A phenylalanine in a loop of the target gives this site its character: a broad aromatic ring that a binder can cover from several directions. The target is a WD_REPEATS_REGION domain-containing protein from *Gongylonema pulchrum*, and the stretch used here may be only one domain of it. WD repeats typically fold into the blades of a β-propeller.

Target sequence: MEFFFQSVNAKIDGIFSAEFDKDGEFCALAGVAKRIKLYDFRAVLANPTAYHYPMTQIQCAAKISNVSWNPYCKNMLSNSDYDGTVQIWDVSAQCSIKRYQVNNKLR

Starting binder, a 63-residue minibinder: PLLRPENVVAPVVEIQGVRALVLYDRKSGAAVQLGPEEPDPDDEERLRRDPADEVLRAARAAQ

A model of the two together, with the target as the first chain:
């Protein structure tokens, strides 16, 4: 896989950031767009030639500025957006647990 | 491991006319194609600077 881009004559059309939980089991993909895509990274590594689809997608009301996994609670993911909203998500329940509106930067 | 989390970025790559989301390790050059990715006009507005720049440079150098 070292020469993937060369061997497939690929063009890059954008980039998502990849955020991994502490144990490297989950991967949250987010761009500046309004969606967070969650993948089971262990499944990806176990079958790298298969297609993988998100375990879940989180639709946000505004463009996402940051995504961060909770270092203490494995299933908790936080995001901030350009409207100044911070949300805490329970990815196993696929829902927002809490929402804040902030005037200052928050991660 | 094939992909190390600290090196991974997720480019959207056009392969033979089809857009796909890929996990790419910028140190090893390894890649895993996750699946097709439909265009989303809102997703194209910004890129993360450092990871995006490195992937773009690697792709241009490969061509």
């Amino acid at each position: 896989m070292e020469f993937f881009f060369q061997s497939v004559n690929a063009k890059i059309d954008g980039i998502f950031s990849a955020e991994f939980d502490k144990d490297g089991e989950f991967c949250a993909l987010a761009g500046v767009a309004k969606r967070i895509k969650l993948y089971d990274f262990r499944a990806v590594l176990a079958n790298p030639t298969a297609y993988h689809y998100p375990m879940t997608q989180i639709q946000c009301a505004a463009k996402i500025s940051n995504v961060s996994w909770n270092p203490y609670c494995k299933n908790m993911l936080s995001n901030s957006d350009y409207d100044g909203t911070v949300q805490i998500w329970d990815v196993s329940a696929q829902c927002s647990i809490k929402r804040y509106q902030v005037n200052n930067k928050l991660r | 491991p094939l992909l190390r989390p600290e090196n991974v970025v997720a480019p959207v790559v056009e392969i033979q006319g089809v857009r796909a989301l890929v996990l790419y390790d910028r140190k090893s050059g390894a890649a895993v194609q996750l699946g097709p990715e439909e265009p989303d006009p809102d997703d194209e507005e910004r890129l993360r600077r450092d990871p995006a720049d490195e992937v773009l440079r690697a792709a241009r150098a490969a061509q």

That phenylalanine is the target's Phe16. In the starting model the binder's Ala10, Val12 and Leu21 all pack against it, and Ala10 also pairs with it backbone to backbone. Around it lie more greasy surface (Phe20, Leu29, Phe41, Leu45), a basic patch (Arg35, Lys37) and a tyrosine-bearing loop (Tyr51, Tyr53). Every structure and every verdict below comes from calculation; nothing has been tested at the bench. Each step tries one or two swaps on the current lead, which at first is the starting binder.

## Step 1: position 14

The swap is aspartate in place of Glu14, on the binder's first strand. Glu14 meets the target through its backbone, which hydrogen-bonds with the backbone of Lys11. Relative to the current lead, the swap is predicted to make an equivalent binder of the target, so the lead stays as it is. Asp14 keeps the same backbone pairing, while the binder's Leu47 loses its packing on Gly14. The likely reason for the tie is that the side chain, acidic either way, is not what makes the contact.

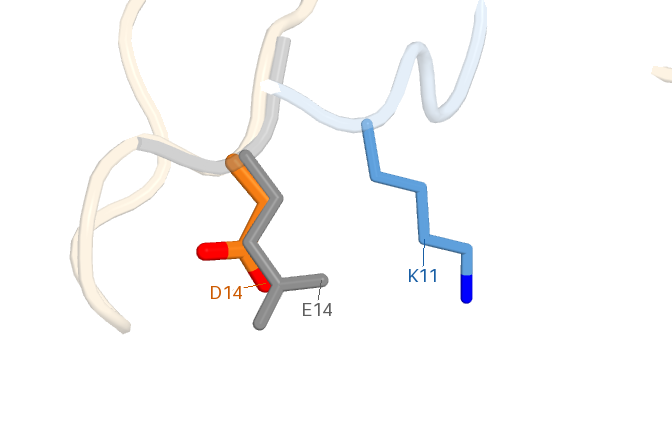
Aspartate in place of Glu14, with the old side chain in gray, the new one in orange and the target's Lys11 in blue. Throughout, dashed lines are the polar contacts of just the one model drawn; only those that persist from model to model count as bonds in the text.

## Step 2: position 45

Here tyrosine goes in place of Glu45, on the first helix, where the glutamate has no steady contact with the target. Against the target, this swap makes for an unchanged binder, as far as the model can tell, and it is not carried forward. Tyr45 does find a place to sit, on the target's Asp13 and Gly14. Elsewhere the binder's Leu2 comes off Pro48, Arg46 comes off Val32, and Asp42 gives up its salt bridge with Lys34. New contacts and lost ones may simply offset each other.

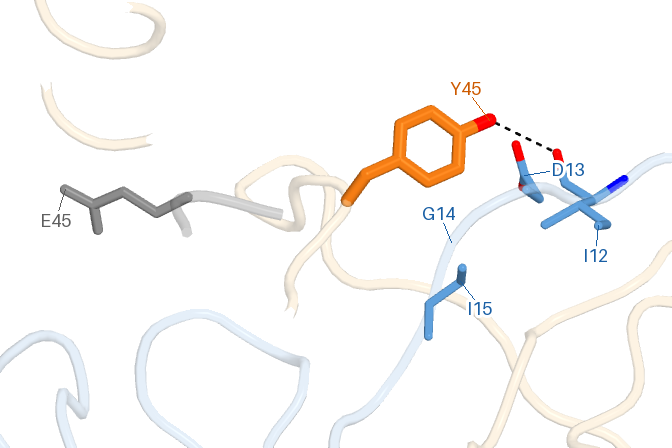
Tyrosine in place of Glu45, near the target's Ile12, Asp13, Gly14 and Ile15, with the old binder laid onto the new pose.

## Step 3: positions 50 and 52

Two swaps arrive together: isoleucine in place of Asp50, in a loop, and proline in place of Ala52, on the second helix. Asp50 has no steady contact; Ala52 packs on the target's Ile15. Applied to the current lead, the pair is predicted to favor binding by a large margin, and both swaps go into the new lead. Neither new residue holds a steady contact of its own. Instead the whole pose shifts, and the binder's Glu44 and Arg48 now pack on Tyr51. The benefit may therefore be indirect, and nothing here shows which swap matters more.

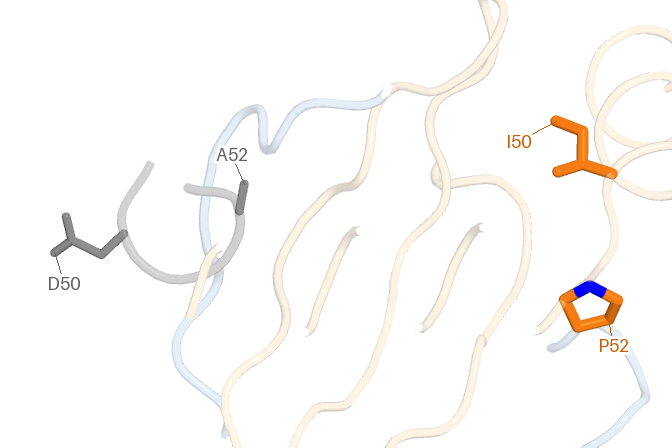
Isoleucine in place of Asp50 and proline in place of Ala52, with the old binder laid onto the new pose and no target residue close enough to draw.

## Step 4: position 21

Phenylalanine takes the place of Leu21, on the second strand, where the leucine packs on the target's Phe16 and Leu29. Looking at this swap, the predicted binding verdict is neutral, and the lead does not change. Phe21 stays on Leu29 and reaches Gly31 and Lys37, but leaves Phe16. The pose moves, and Arg19 loses its salt bridge with Asp13. One greasy side chain replaces another, which probably explains why so little changes overall.

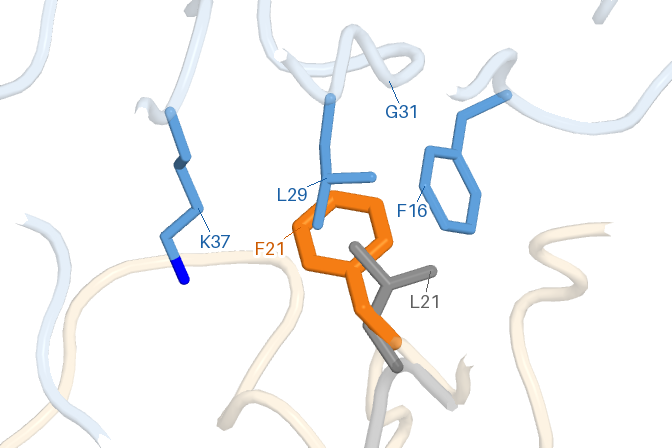
Phenylalanine in place of Leu21, near the target's Phe16, Leu29, Gly31 and Lys37, with the old binder laid onto the new pose.

## Step 5: position 5

Glutamate goes in place of Pro5, a loop residue that packs on the target's Phe20. With glutamate in place, binding to the target is predicted to be weaker than for the current lead, so Pro5 stays. Glu5 still packs on Phe20, so the contact itself survives. The likely problem is its character: a charged side chain suits an aromatic ring less well than a nonpolar one does.

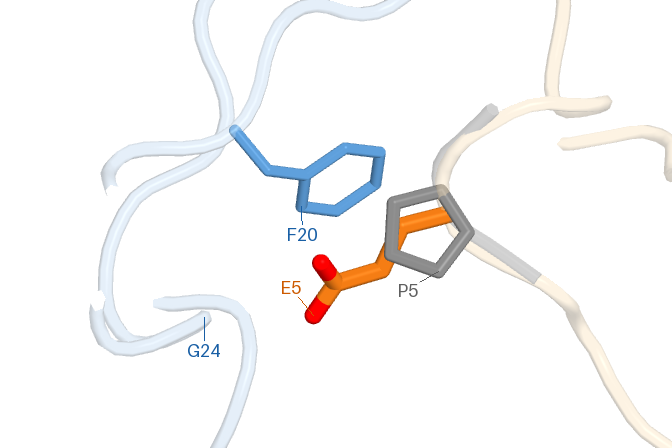
Glutamate in place of Pro5, with the target's Phe20 and Gly24.

## Step 6: position 37

Now proline goes in place of Glu37, in the loop after the third strand. In the current lead this glutamate only grazes the target's Phe16 and Lys37. Relative to that lead, the swap is predicted to make a better binder of the target, and it is carried forward. Pro37 packs squarely on Phe16, and Val12 gains packing on Gly14, although Arg19 loses its salt bridge with Asp13. A nonpolar residue beside an aromatic ring is a plausible source of the gain.

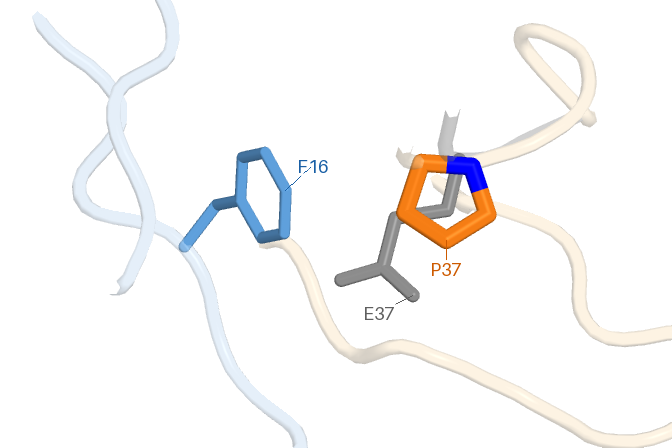
Proline in place of Glu37, with the target's Phe16 and the old binder laid onto the new pose.

## Step 7: position 38

Next door, aspartate goes in place of Glu38, which forms a salt bridge with the target's Arg35. Against the target, the swap makes for a far worse binder by prediction, and the lead keeps its glutamate. Asp38 merely brushes Arg35 and Lys37. The charge is unchanged but the side chain is shorter, so it probably falls short of a proper salt bridge. Pro36 also loses its backbone hydrogen bond to Lys37, and Pro39 its packing on Arg35.

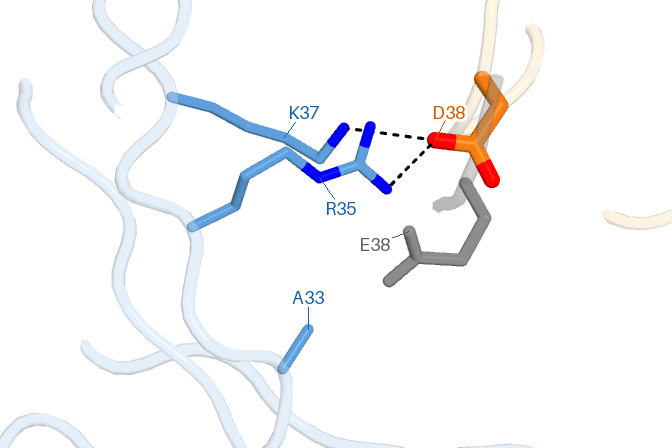
Aspartate in place of Glu38, near the target's Ala33, Arg35 and Lys37.

## Step 8: positions 48 and 52

Two swaps again: tryptophan in place of Arg48, on the first helix, and phenylalanine in place of Pro52, on the second. Arg48 packs on the target's Tyr51 and hydrogen-bonds to Tyr53; Pro52 packs on Thr49. Applied to the current lead, the pair is predicted to disfavor binding strongly, and neither is kept. Both new aromatics end up without a steady contact, and Gln33 loses Tyr51 as well. Losing arginine's charge and hydrogen bond may be part of it, but the two swaps cannot be separated.

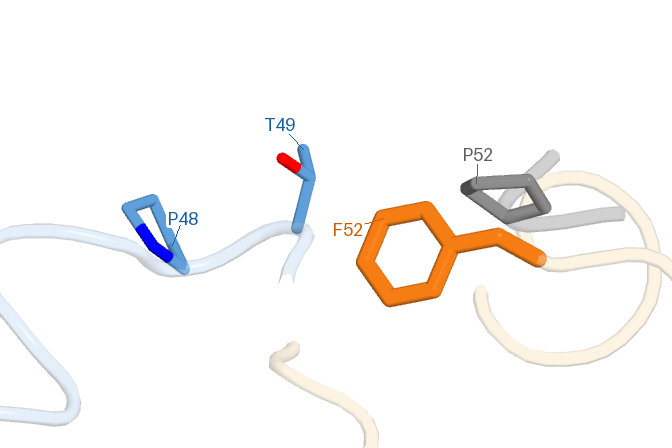
Phenylalanine in place of Pro52, near the target's Pro48 and Thr49, with the old binder laid onto the new pose.

## Step 9: positions 35 and 40

Aspartate goes in place of Gly35, at the end of the third strand, and serine in place of Asp40, in the loop beyond. Gly35 just grazes the target's Tyr51; Asp40 has no steady contact. Looking at the two together, the predicted binding verdict is strongly unfavorable, and the lead stands. The model does not settle on a trustworthy arrangement, so there are no new contacts to interpret and no sound way to assign the blame.

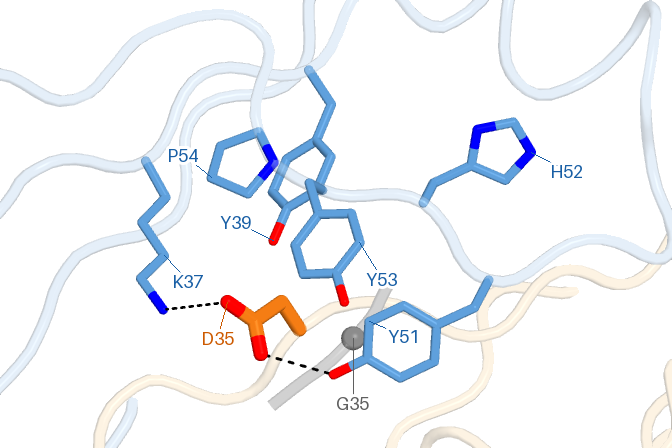
Aspartate in place of Gly35, with the target's Lys37, Tyr39, Tyr51, His52, Tyr53 and Pro54.

## Step 10: position 44

Tryptophan goes in place of Glu44, on the first helix, where the glutamate lies at the fringe of the target's Tyr51 and Tyr53. With tryptophan in place, binding to the target is predicted to be much weaker than for the current lead, which is left alone. Yet Trp44 packs on both tyrosines. Elsewhere, Pro5 comes off Phe41, Leu21 comes off Lys37, and Leu34 loses its backbone hydrogen bond to Tyr39. The local contacts alone do not explain the result.

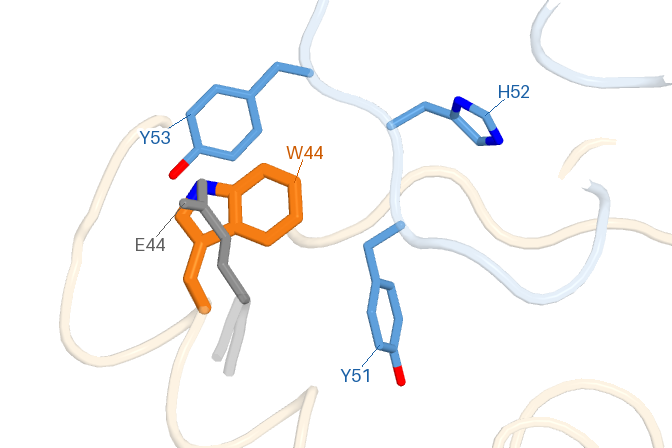
Tryptophan in place of Glu44, with the target's Tyr51, His52 and Tyr53.

## Step 11: positions 38 and 52

Serine goes in place of Glu38 and glutamine in place of Pro52. The first gives up a residue salt-bridged to the target's Arg35, the second one that packs on Thr49. Relative to the current lead, the pair is predicted to make a far poorer binder of the target, and both are dropped. Gln52 still packs on Thr49, whereas Ser38 only skims Ala33. The loss of the negative charge facing Arg35 is the likelier culprit, though the pairing leaves that open.

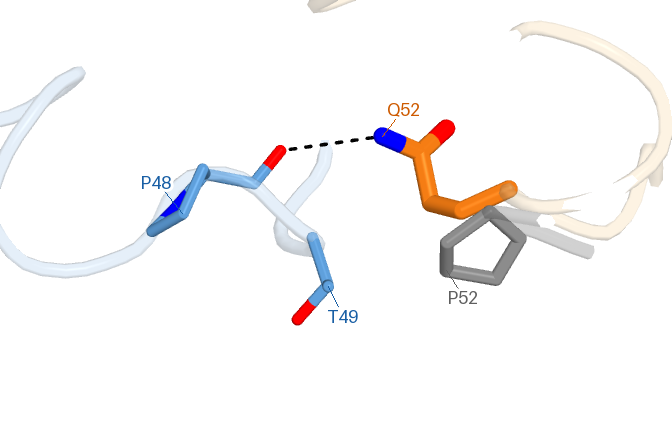
Glutamine in place of Pro52, with the target's Pro48 and Thr49.

## Step 12: positions 9 and 44

Asparagine goes in place of Val9, a loop residue with no steady contact, and arginine in place of Glu44, which lies at the edge of Tyr51 and Tyr53. Against the target, the two make for a much worse binder, the model predicts, and the lead is unchanged. Arg44 packs on both tyrosines and hydrogen-bonds to Tyr53, while Asn9 touches Ile15 and Phe16 only lightly. Pro5 and Leu21 again lose contacts, with Phe41 and Lys37. The gains near the swaps do not account for the drop.

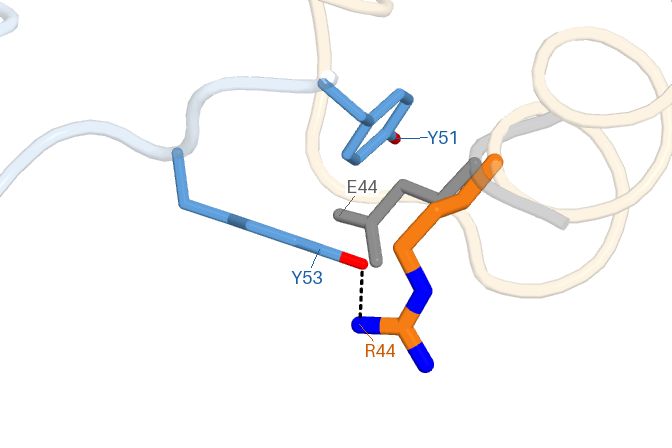
Arginine in place of Glu44, with the target's Tyr51 and Tyr53.

## Step 13: positions 5 and 47

Leucine goes in place of Pro5, which now packs on the target's Phe20 and Phe41, and phenylalanine in place of Leu47, a first-helix residue at the margin of Tyr51. Applied to the current lead, the pair is predicted to disfavor binding heavily, and neither is adopted. The modelled pose is too uncertain to read contacts from. Leucine is nonpolar too, so polarity cannot explain this result, and the fault could lie with either swap.

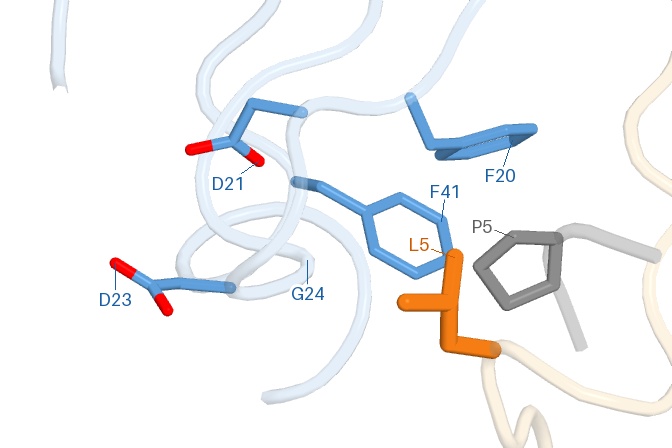
Leucine in place of Pro5, with the target's Phe20, Asp21, Asp23, Gly24 and Phe41.

## Step 14: position 48

Phenylalanine goes in place of Arg48, the residue that packs on the target's Tyr51 and hydrogen-bonds to Tyr53. Looking at this swap alone, the predicted binding verdict is strongly unfavorable, and Arg48 remains. Phe48 turns up on the target's Phe5 instead, in a shifted pose, and Gln33 loses Tyr51. Phenylalanine has neither arginine's charge nor its ability to hydrogen-bond, which probably leaves the tyrosine loop poorly held.

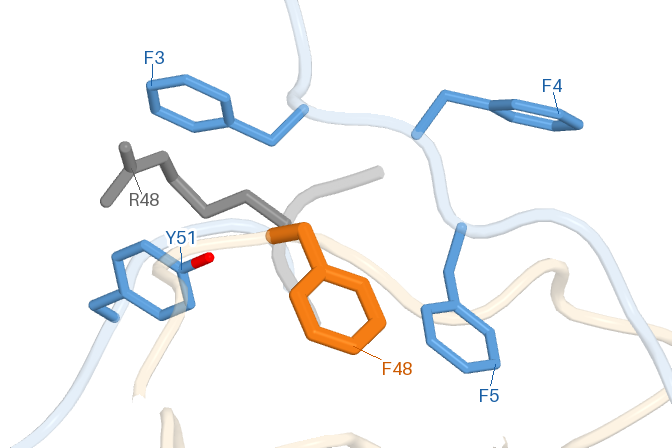
Phenylalanine in place of Arg48, near the target's Phe3, Phe4, Phe5 and Tyr51, with the old binder laid onto the new pose.

## Step 15: position 39

Glutamate goes in place of Pro39, a loop residue packed on the target's Arg35. With glutamate in place, binding to the target is predicted to be far weaker than for the current lead, so the proline stays. Glu39 turns to Gln57, packing on it and hydrogen-bonding with it, and the packing on Arg35 is gone. An acidic residue near a basic patch might have been expected to help, so the contacts give only a partial account.

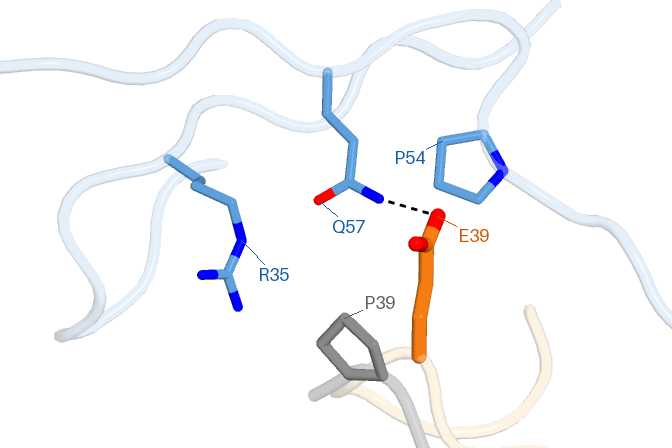
Glutamate in place of Pro39, with the target's Arg35, Pro54 and Gln57.

## Step 16: positions 33 and 44

Glutamate goes in place of Gln33, on the third strand and packed on the target's Tyr51, and methionine in place of Glu44, at the rim of Tyr51 and Tyr53. Relative to the current lead, the pair is predicted to make a much poorer binder of the target, and neither is kept. Glu33 still packs on Tyr51, and Met44 packs on both tyrosines. Pro36 loses its backbone hydrogen bond to Lys37. Once more the contacts around the swaps do not explain the loss.

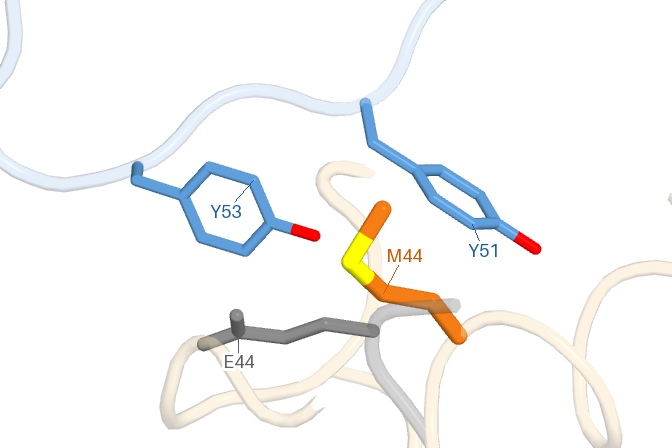
Methionine in place of Glu44, with the target's Tyr51 and Tyr53.

## The best design

The overall best is the lead set at step 6: the starting binder with Ile50, Pro52 and Pro37. It is predicted to bind far better than the start, and its modelled interface is confident.

Best design: PLLRPENVVAPVVEIQGVRALVLYDRKSGAAVQLGPPEPDPDDEERLRRIPPDEVLRAARAAQ

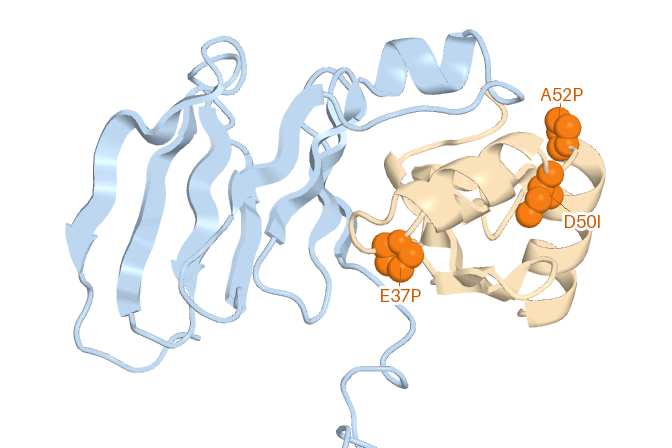
The whole final complex, with the target in pale blue, the binder in pale orange and the side chains that differ from the start as orange spheres.

## What this target wants from a binder

The predictions favor a nonpolar core. The binder's Ala10, Val12, Leu21 and Pro37 gather around the target's Phe16, while Leu3, Pro5 and Leu23 cover Phe41. Position 21 accepts leucine or phenylalanine about equally. Proline is the best residue tried at position 5: glutamate alone is worse, and leucine failed only alongside another swap.

The basic patch wants a full-length acid at position 38, salt-bridged to Arg35. Aspartate alone is much worse, and serine fared badly in a pair. Beside it, proline is favored at 37 over glutamate, and at 39 over glutamate too.

The tyrosine loop favors arginine at position 48; phenylalanine alone costs a great deal, and tryptophan failed in company. At position 44, glutamate is best left alone. Tryptophan fails by itself, and arginine and methionine fail in pairs, although all three touch the tyrosines more. Added contact is no guarantee of better predicted binding here.

Isoleucine at 50 and proline at 52 are favored as a pair, with their separate shares unknown. Positions 14 and 45 look tolerant of the single swaps tried.